Biochemist: The target is a cyclic-phosphate processing Receiver domain-containing protein from the Parcubacteria group, with this sequence: MKIFLDDQAWGDVREARVPRGWRVAVNFAEFKALIEESYETGDKVEAISFDNDLGEGSGELIEGVEIMKWLSERYPEIFRPEVEITVHSENVEAKRNMLGKIKFWQERVDELIAAKDRPDPWNELKVK

The starting nanobody, numbered sequentially, is: EVQLVESGGGLVQAGGSLRLSCVASGIDIRRHILAWYRQPPGNERDWVATISRSSASYADSVKGRFTVSRDNAKNTLYLQMNSLEPEDTATYYCWDNRDQIWGQGTLVTVSS

Computed backbone of the complex, before any changes:
Amino acid sequence: MKIFLDDQAWGDVREARVPRGWRVAVNFAEFKALIEESYETGDKVEAISFDNDLGEGSGELIEGVEIMKWLSERYPEIFRPEVEITVHSENVEAKRNMLGKIKFWQERVDELIAAKDRPDPWNELKVK
Amino acid sequence: EVQLVESGGGLVQAGGSLRLSCVASGIDIRRHILAWYRQPPGNERDWVATISRSSASYADSVKGRFTVSRDNAKNTLYLQMNSLEPEDTATYYCWDNRDQIWGQGTLVTVSS
């Protein structure tokens, strides 16, 4: 599963911005639902492309921070090296800031996984 | 062919209620991530609610007033809208994330 997180990625904008074969999440609720689907079906997350300016309007920047906190706490495996995590933003400062936060979690991934009191969801699904 | 068709829109007074329906054909929606969006006149499309296999989520502006649900036997997504306000006036769209498709929309007008 490859996830493109962008609050503007629909209609004509979707065809211009989203790589073919990527699943789109336009907010945190849809992103959470996609991660849960990956867990339940065994369709491993291979890549995530974040938009650091998820709707300059209200709350979307806060959602970006909440998404990374939620991932680090519940699905820290996403920050393993085999998962390609990118940021698709034209705002250089915001992109750098978000990449810095991603790098912080990537550097801690083994510690976060060891502290998580549950099995790797994707490895369990492979056994079946 | 996969198709989503919304219905149940109309004119309602403030404080009133409506139930929107989205009938899916060509798919089994039981396992799909589905959502409601709305587009107020002259504005961008806003997220309203999402339903997955295990949970539902709501925009802050509609929490406690709107309820998303599905009926797997009828292959239908619902939006129960209570305590409607003039700011809820919009065209409401059904979204299937799995197939990346929109319905055609149903207009809701809330008069003061």
């Amino acid at each position: 599963m490859k996830i493109f997180l962008d609050d503007q990625a629909w209609g004509d904008v979707r065809e211009a911005r989203v790589p073919r074969g990527w699943r789109v999440a336009v907010n945190f609720a849809e992103f959470k639902a996609l991660i849960e689907e990956s867990y339940e079906t065994g369709d491993k997350v291979e890549a995530i492309s974040f938009d650091n300016d998820l709707g300059e309007g209200s709350g979307e920047l806060i959602e970006g921070v909440e998404i990374m906190k939620w991932l680090s706490e519940r699905y820290p495996e996403i920050f393993r090296p085999e998962v390609e995590i990118t940021v698709h933003s034209e705002n250089v400062e915001a992109k750098r800031n978000m990449l810095g936060k991603i790098k912080f979690w990537q550097e801690r991934v083994d510690e976060l996984i060891a502290a998580k009191d549950r099995p790797d969801p994707w490895n369990e699904l492979k056994v079946k | 062919e996969v198709q989503l068709v919304e219905s149940g829109g109309g004119l309602v007074q403030a404080g009133g209620s409506l139930r929107l329906s989205c009938v899916a054909s060509g798919i089994d929606i039981r396992r799909h991530i589905l959502a409601w969006y709305r587009q107020p006149p002259g504005n961008e499309r806003d997220w309203v609610a999402t339903i997955s296999r295990s949970s539902a989520s709501y925009a802050d502006s509609v929490k406690g007033r709107f309820t998303v649900s599905r009926d797997n036997a009828k292959n239908t997504l619902y939006l129960q809208m209570n305590s409607l306000e003039p700011e809820d006036t919009a065209t409401y769209y059904c979204w299937d994330n799995r197939d990346q498709i929109w319905g055609q929309g149903t207009l809701v007008t809330v008069s003061s």

Structural biologist: All structures and binding effects here come from computer predictions, not measurements.

Biochemist: Which is predicted to bind more tightly, the starting nanobody or its S52→R/R98→Y candidate?

Structural biologist: The starting nanobody. Its S52, in CDR2, grazes the target's A33 and E36, while R98, in CDR3, lies near the target's like-charged R23. Removing that repulsion sounds helpful, but the candidate cannot be placed reliably, leaving the cause unclear.

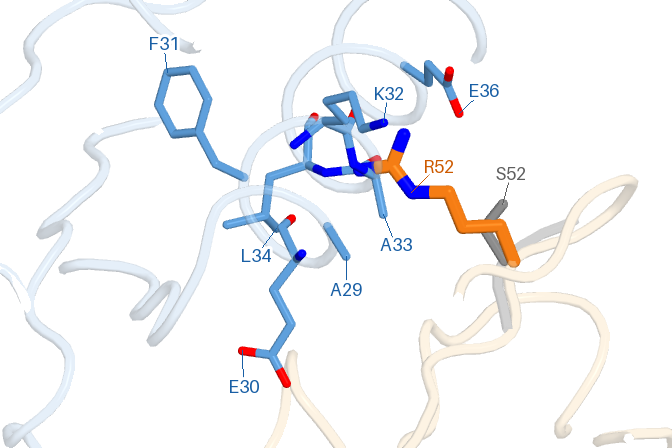
S52→R overlaid on the earlier pose near target A33 and E36, with the old side chain gray, the new orange and the target blue. These views use one predicted model apiece and draw its polar contacts as dashes; a bond that most other predictions lack is treated as absent in the text.

Biochemist: After A35→P, how well should it bind?

Structural biologist: Probably less well, and its modelled position is uncertain. A35, in CDR1, only brushes the target's E30, so proline may act by disturbing the nanobody's backbone.

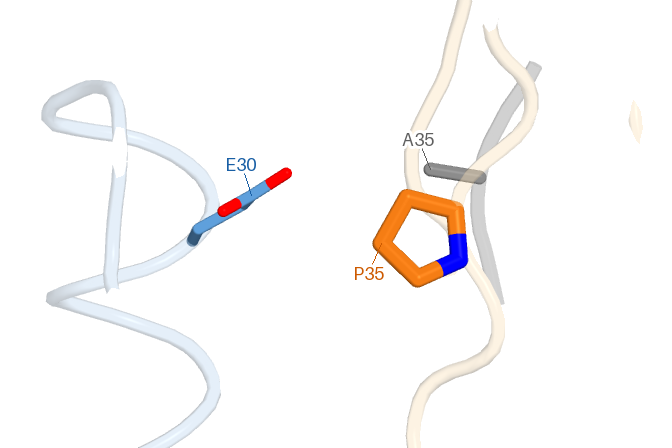
A35→P beside target E30.

Biochemist: Should I expect H32→E to boost binding?

Structural biologist: Yes, a boost is predicted, and this becomes the parent sequence. Neither side chain at this CDR1 position touches the target consistently, so contacts don't explain the gain.

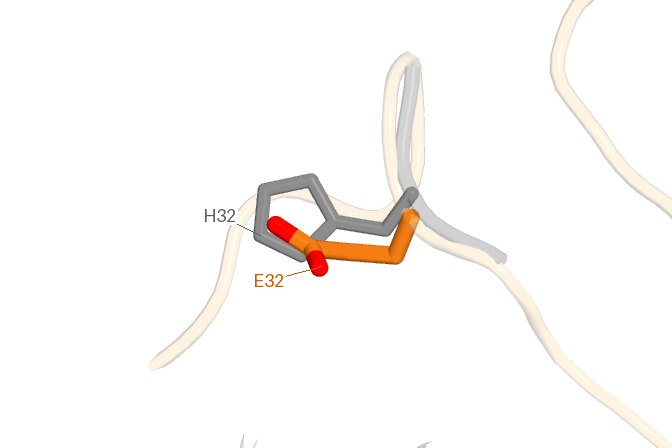
H32→E, with no target residue close enough to draw.

Biochemist: Would S54→K/S55→Y/W95→A bind less well than the parent sequence?

Structural biologist: Yes, far less well in the prediction, with no dependable pose. The CDR2 serines hydrogen-bond to the target's E40 and E36, while W95, in CDR3, rests against its W10 and bonds to its E30. Losing that ring could be costly, but no mutation is isolated.

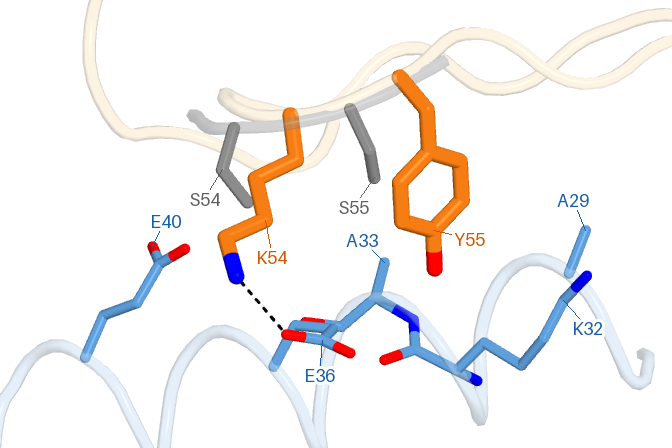
S54→K and S55→Y near target E36 and E40.

Biochemist: Between S52→K and the parent sequence, which is predicted to bind better?

Structural biologist: The parent sequence, by far. S52 nestles against the target's A33 and hydrogen-bonds to E36; with lysine, no clear pose emerges. Taken with the arginine candidate, this suggests little room for a long, positive side chain.

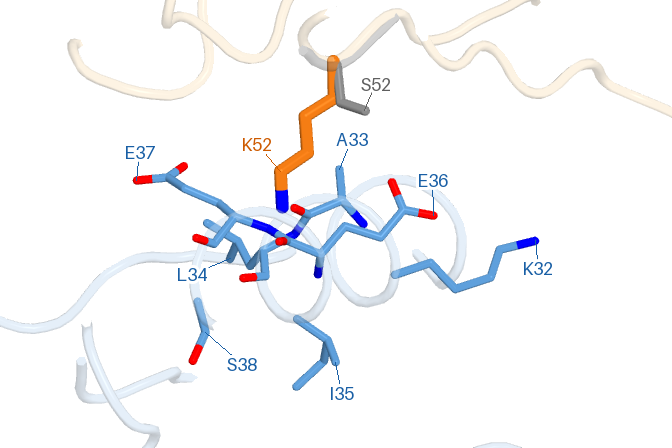
S52→K overlaid on the earlier pose near target A33 and E36.

Biochemist: How is binding expected to fare after S57→N/Q100→R?

Structural biologist: Probably better, and both mutations stay. In CDR2, S57 skims the target's A29 and K32, whereas asparagine settles against A29. In CDR3, residue 100 leaves the target's R14 for V18 and a hydrogen bond to W22's backbone. Either added reach could help.

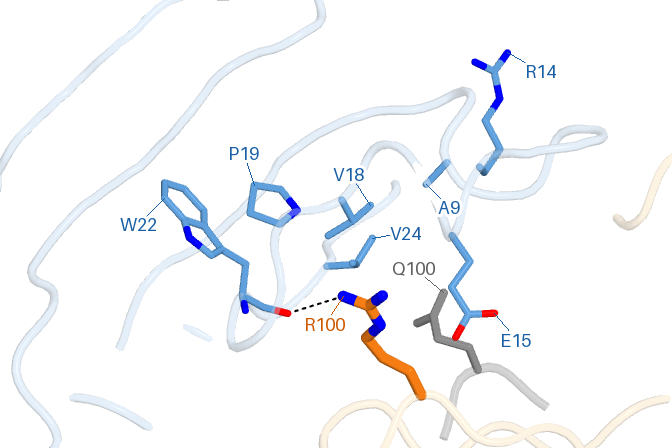
Q100→R among target R14, V18 and W22.

Biochemist: Is a boost likely from R53→Y/N97→Q/R98→S/R100→L?

Structural biologist: No, expect a steep decline, with no trustworthy pose. R53, in CDR2, hardly reaches the target's E40, but the CDR3 residues do more. N97 hydrogen-bonds to the target's R23 and V24's backbone, R98 forms a salt bridge with its E37, and R100 bonds to its W22 backbone. Disrupting these together may explain the loss.

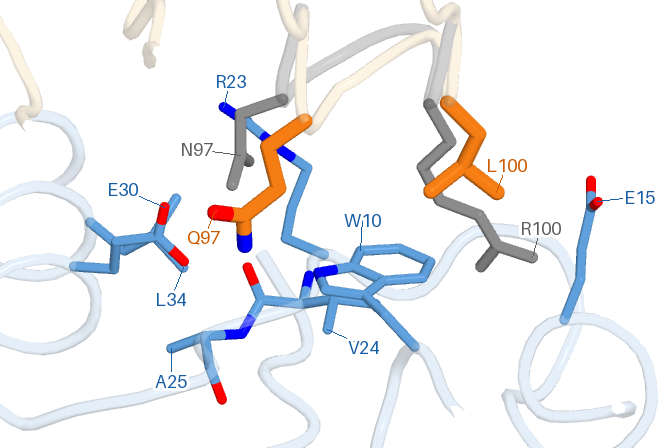
N97→Q and R100→L overlaid on the earlier pose near target R23 and V24.

Biochemist: Would S54→K/R98→Y weaken predicted binding?

Structural biologist: Yes. K54 trades serine's hydrogen bond to the target's E36 for a salt bridge with E40. Y98 still leans on the target's R23 but loses the E37 bridge, which may matter more than relieving the repulsion.

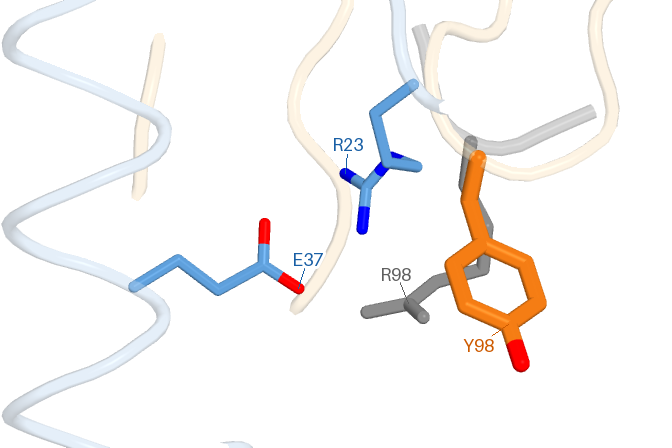
R98→Y beside target R23 and E37.

Biochemist: Which should bind more tightly, I29→V/S52→G/N57→D or the parent sequence?

Structural biologist: The candidate, by prediction, so it takes over. D57 keeps the contact with the target's A29 and adds a salt bridge to K32, a plausible source of the gain. G52 just brushes the target's A33, and CDR1 residue 29 makes no lasting contact either way. Nearby, S54 and S55 gain hydrogen bonds to the target's E40 and E36, though framework Y37 loses its bond to E30.

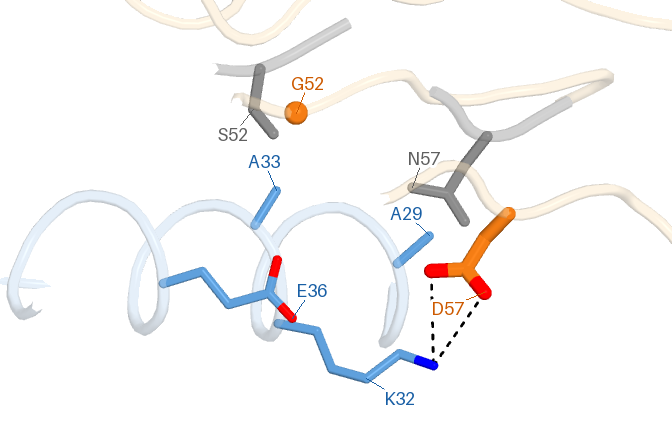
S52→G and N57→D near target A29, K32, A33 and E36.

Biochemist: After S54→D, what is the prediction?

Structural biologist: Probably weaker binding. Serine hydrogen-bonds to the target's E36 and E40. Aspartate loses those bonds and puts a negative charge beside E40, so repulsion is a likely cause.

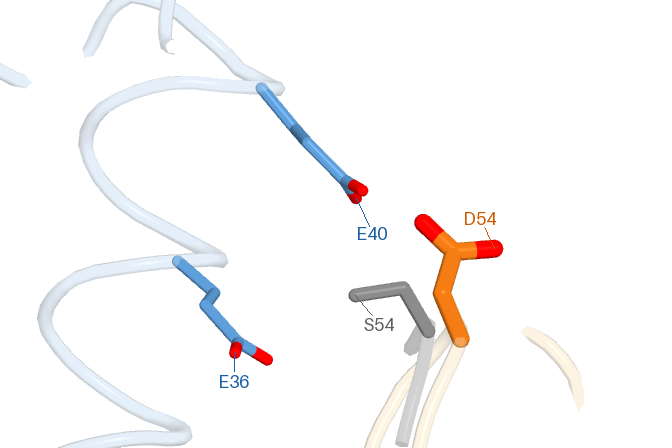
S54→D beside target E36 and E40.

Biochemist: Should I expect T50→H/R100→V to improve binding?

Structural biologist: No, expect a large drop, with the placement unresolved. T50, in CDR2, lightly touches the target's A29 and E30, where histidine may be too bulky. R100 now lies against the target's V24 and bonds to A9's backbone, which valine's side chain cannot do. Either could be responsible.

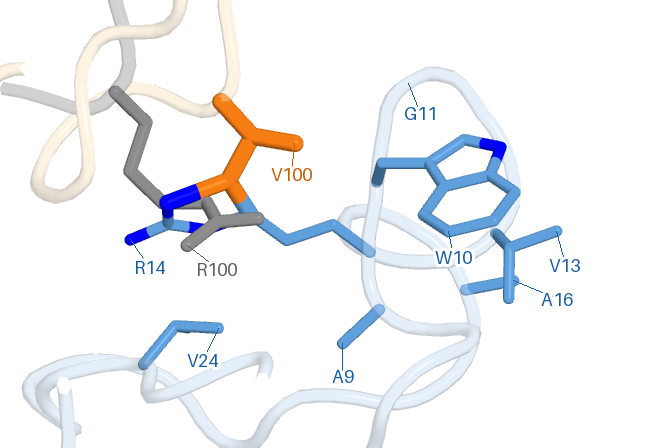
R100→V near target A9 and V24.

Biochemist: Would R31→L/S54→R/S55→L/A56→I bind less well?

Structural biologist: No, it is predicted to bind better, and all four carry forward. R54 replaces serine's hydrogen bonds with packing and a salt bridge at the target's E40, while L55 lies along the target's K32. Both use their backbones to bond to E36, as the serines' hydroxyls are gone. N97 also gains a bond to the target's E30. Binder residues 31 and 56 make no persistent contact before or after, so 54 and 55 are likelier contributors, though neither is isolated.

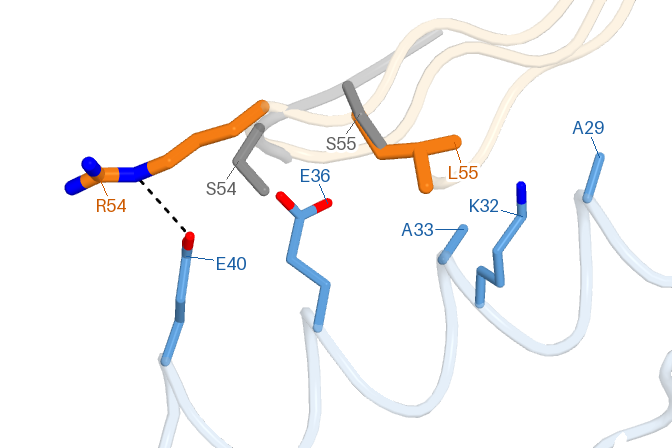
S54→R and S55→L near target K32, E36 and E40.

Biochemist: Compare R53→N/L55→F/D57→E/R100→A with the parent sequence: which is predicted to hold tighter?

Structural biologist: The parent sequence. N53 hydrogen-bonds to the target's E40, F55 spreads over A29, K32 and A33, and E57 keeps the K32 bridge. But the backbone bonds to the target's E36 vanish, as do R54's bridge to E40 and the one R100 now makes to E15. These losses seem to outweigh the extra packing.

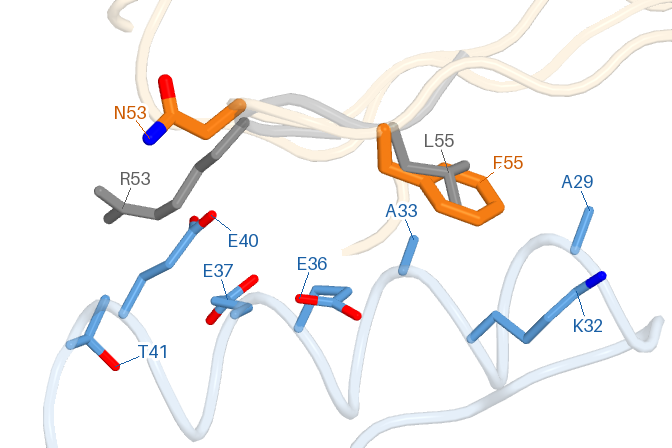
R53→N and L55→F near target A29, K32, A33, E36 and E40.

Biochemist: How well should it bind after I33→Y?

Structural biologist: Probably far less well. I33, in CDR1, fits against the target's A33 and L34. Tyrosine keeps those contacts and hydrogen-bonds to E30, but the nanobody shifts, and R53 and R54 lose their backbone bonds to the target's E36. The ring appears too large for this hydrophobic patch.

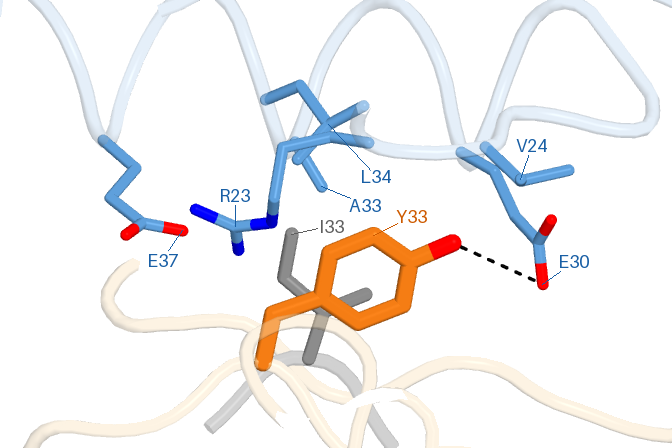
I33→Y beside target E30, A33 and L34.

Biochemist: Can I expect a boost from T50→S?

Structural biologist: No, expect a decline. Threonine sits against the target's A29, while serine merely grazes E30. N97 also loses its bond to the target's E30, and R100 its links to A9 and E15, so threonine's methyl may help seat the whole binder.

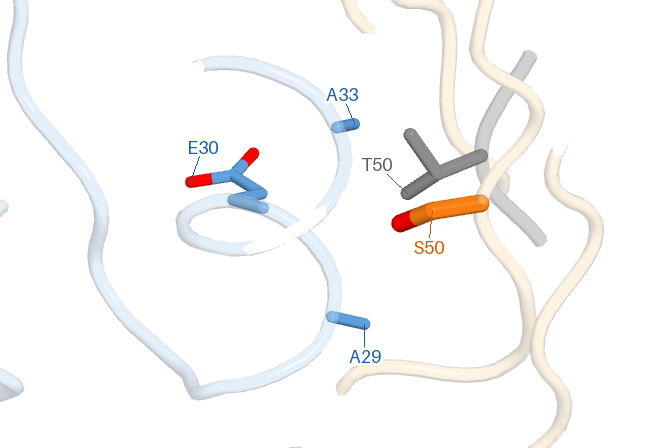
T50→S near target A29, E30 and A33.

Biochemist: Would R54→Y/L55→H/D57→Y/N97→K bind less well?

Structural biologist: Yes, far less well by prediction, without a convincing pose. It removes the charges that pair with the target's E40 and K32, replaces L55, and puts lysine near the target's positive R23, where N97 hydrogen-bonds. Their separate effects are unknown.

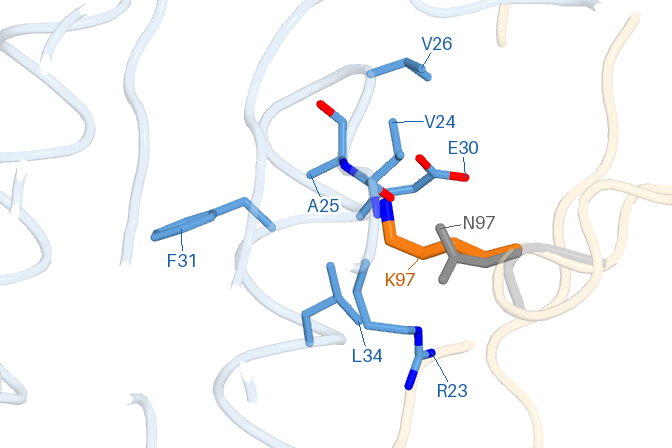
N97→K overlaid on the earlier pose near target R23, V24 and E30.

Biochemist: Which has the stronger predicted binding, R54→G/L55→S/D57→E/R100→Q or the parent sequence?

Structural biologist: The parent sequence. E57 preserves the contacts with the target's A29 and K32, and S55 hydrogen-bonds to E36 but stops touching K32. G54 loses the bridge to the target's E40, and Q100 moves from E15 to R14. Losing both arginines plausibly contributes.

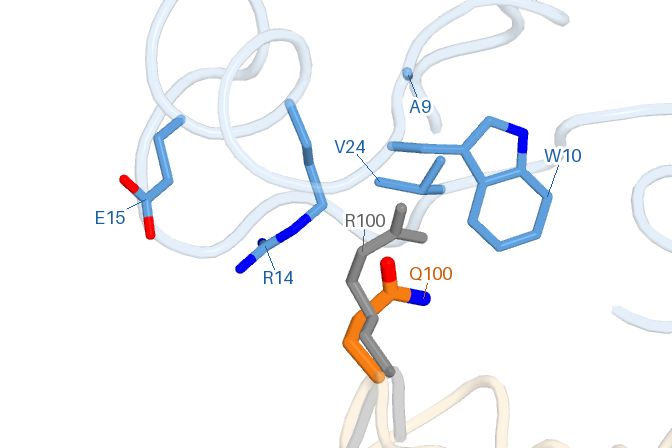
R100→Q near target A9, R14, E15 and V24.

Biochemist: And after W95→Y/N97→R/R98→T/R100→S?

Structural biologist: Binding is predicted to be much weaker, with no settled pose. This replaces CDR3 residues that engage the target's W10, E30, R23, E37 and E15, so no single mutation can be blamed.

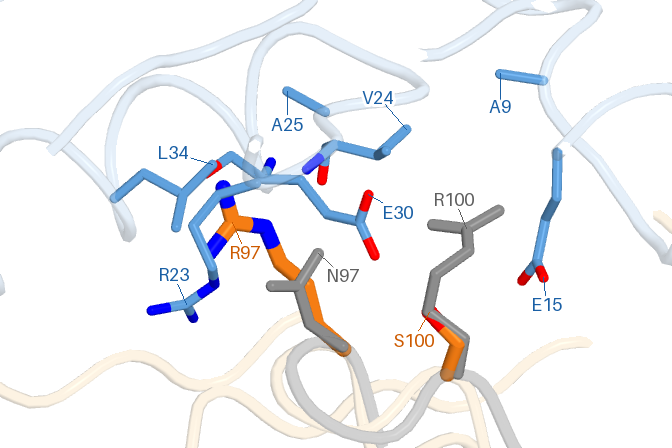
N97→R and R100→S overlaid on the earlier pose near target E15, R23 and E30.

Biochemist: Which design is best overall?

Structural biologist: The one carrying I29→V/R31→L/H32→E/S52→G/S54→R/S55→L/A56→I/S57→D/Q100→R. It has a confidently modelled interface and is predicted to bind far better than the start: EVQLVESGGGLVQAGGSLRLSCVASGIDVRLEILAWYRQPPGNERDWVATIGRRLIDYADSVKGRFTVSRDNAKNTLYLQMNSLEPEDTATYYCWDNRDRIWGQGTLVTVSS

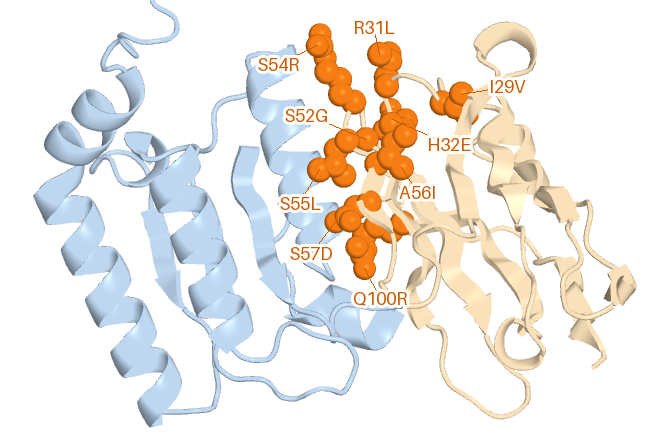
The final complex, target pale blue and binder pale orange, with side chains that differ from the start as orange spheres.

Biochemist: What does this target want from a binder?

Structural biologist: The predictions favor a CDR2 matched to the target's helical surface: arginine at 54 for E40, aspartate at 57 for K32, leucine at 55 alongside K32, and a backbone at 53 to 55 that bonds to E36. They also favor a small residue at 52, threonine at 50 against the target's A29, and isoleucine at 33 against its A33 and L34.

In CDR3, they favor keeping W95 and N97 for hydrogen bonds around the target's E30 and R23, and arginines at 98 and 100 for its E37 and E15, though these positions change only in combinations. The binder's Y37, W95 and W102 gather around the target's W10, with Y37 and W102 untested.

They disfavor proline at binder position 35, tyrosine at 33, serine at 50, long positive side chains at 52 and negative charge at 54. A new contact seems not to pay when it costs the surrounding hydrogen bonds and salt bridges.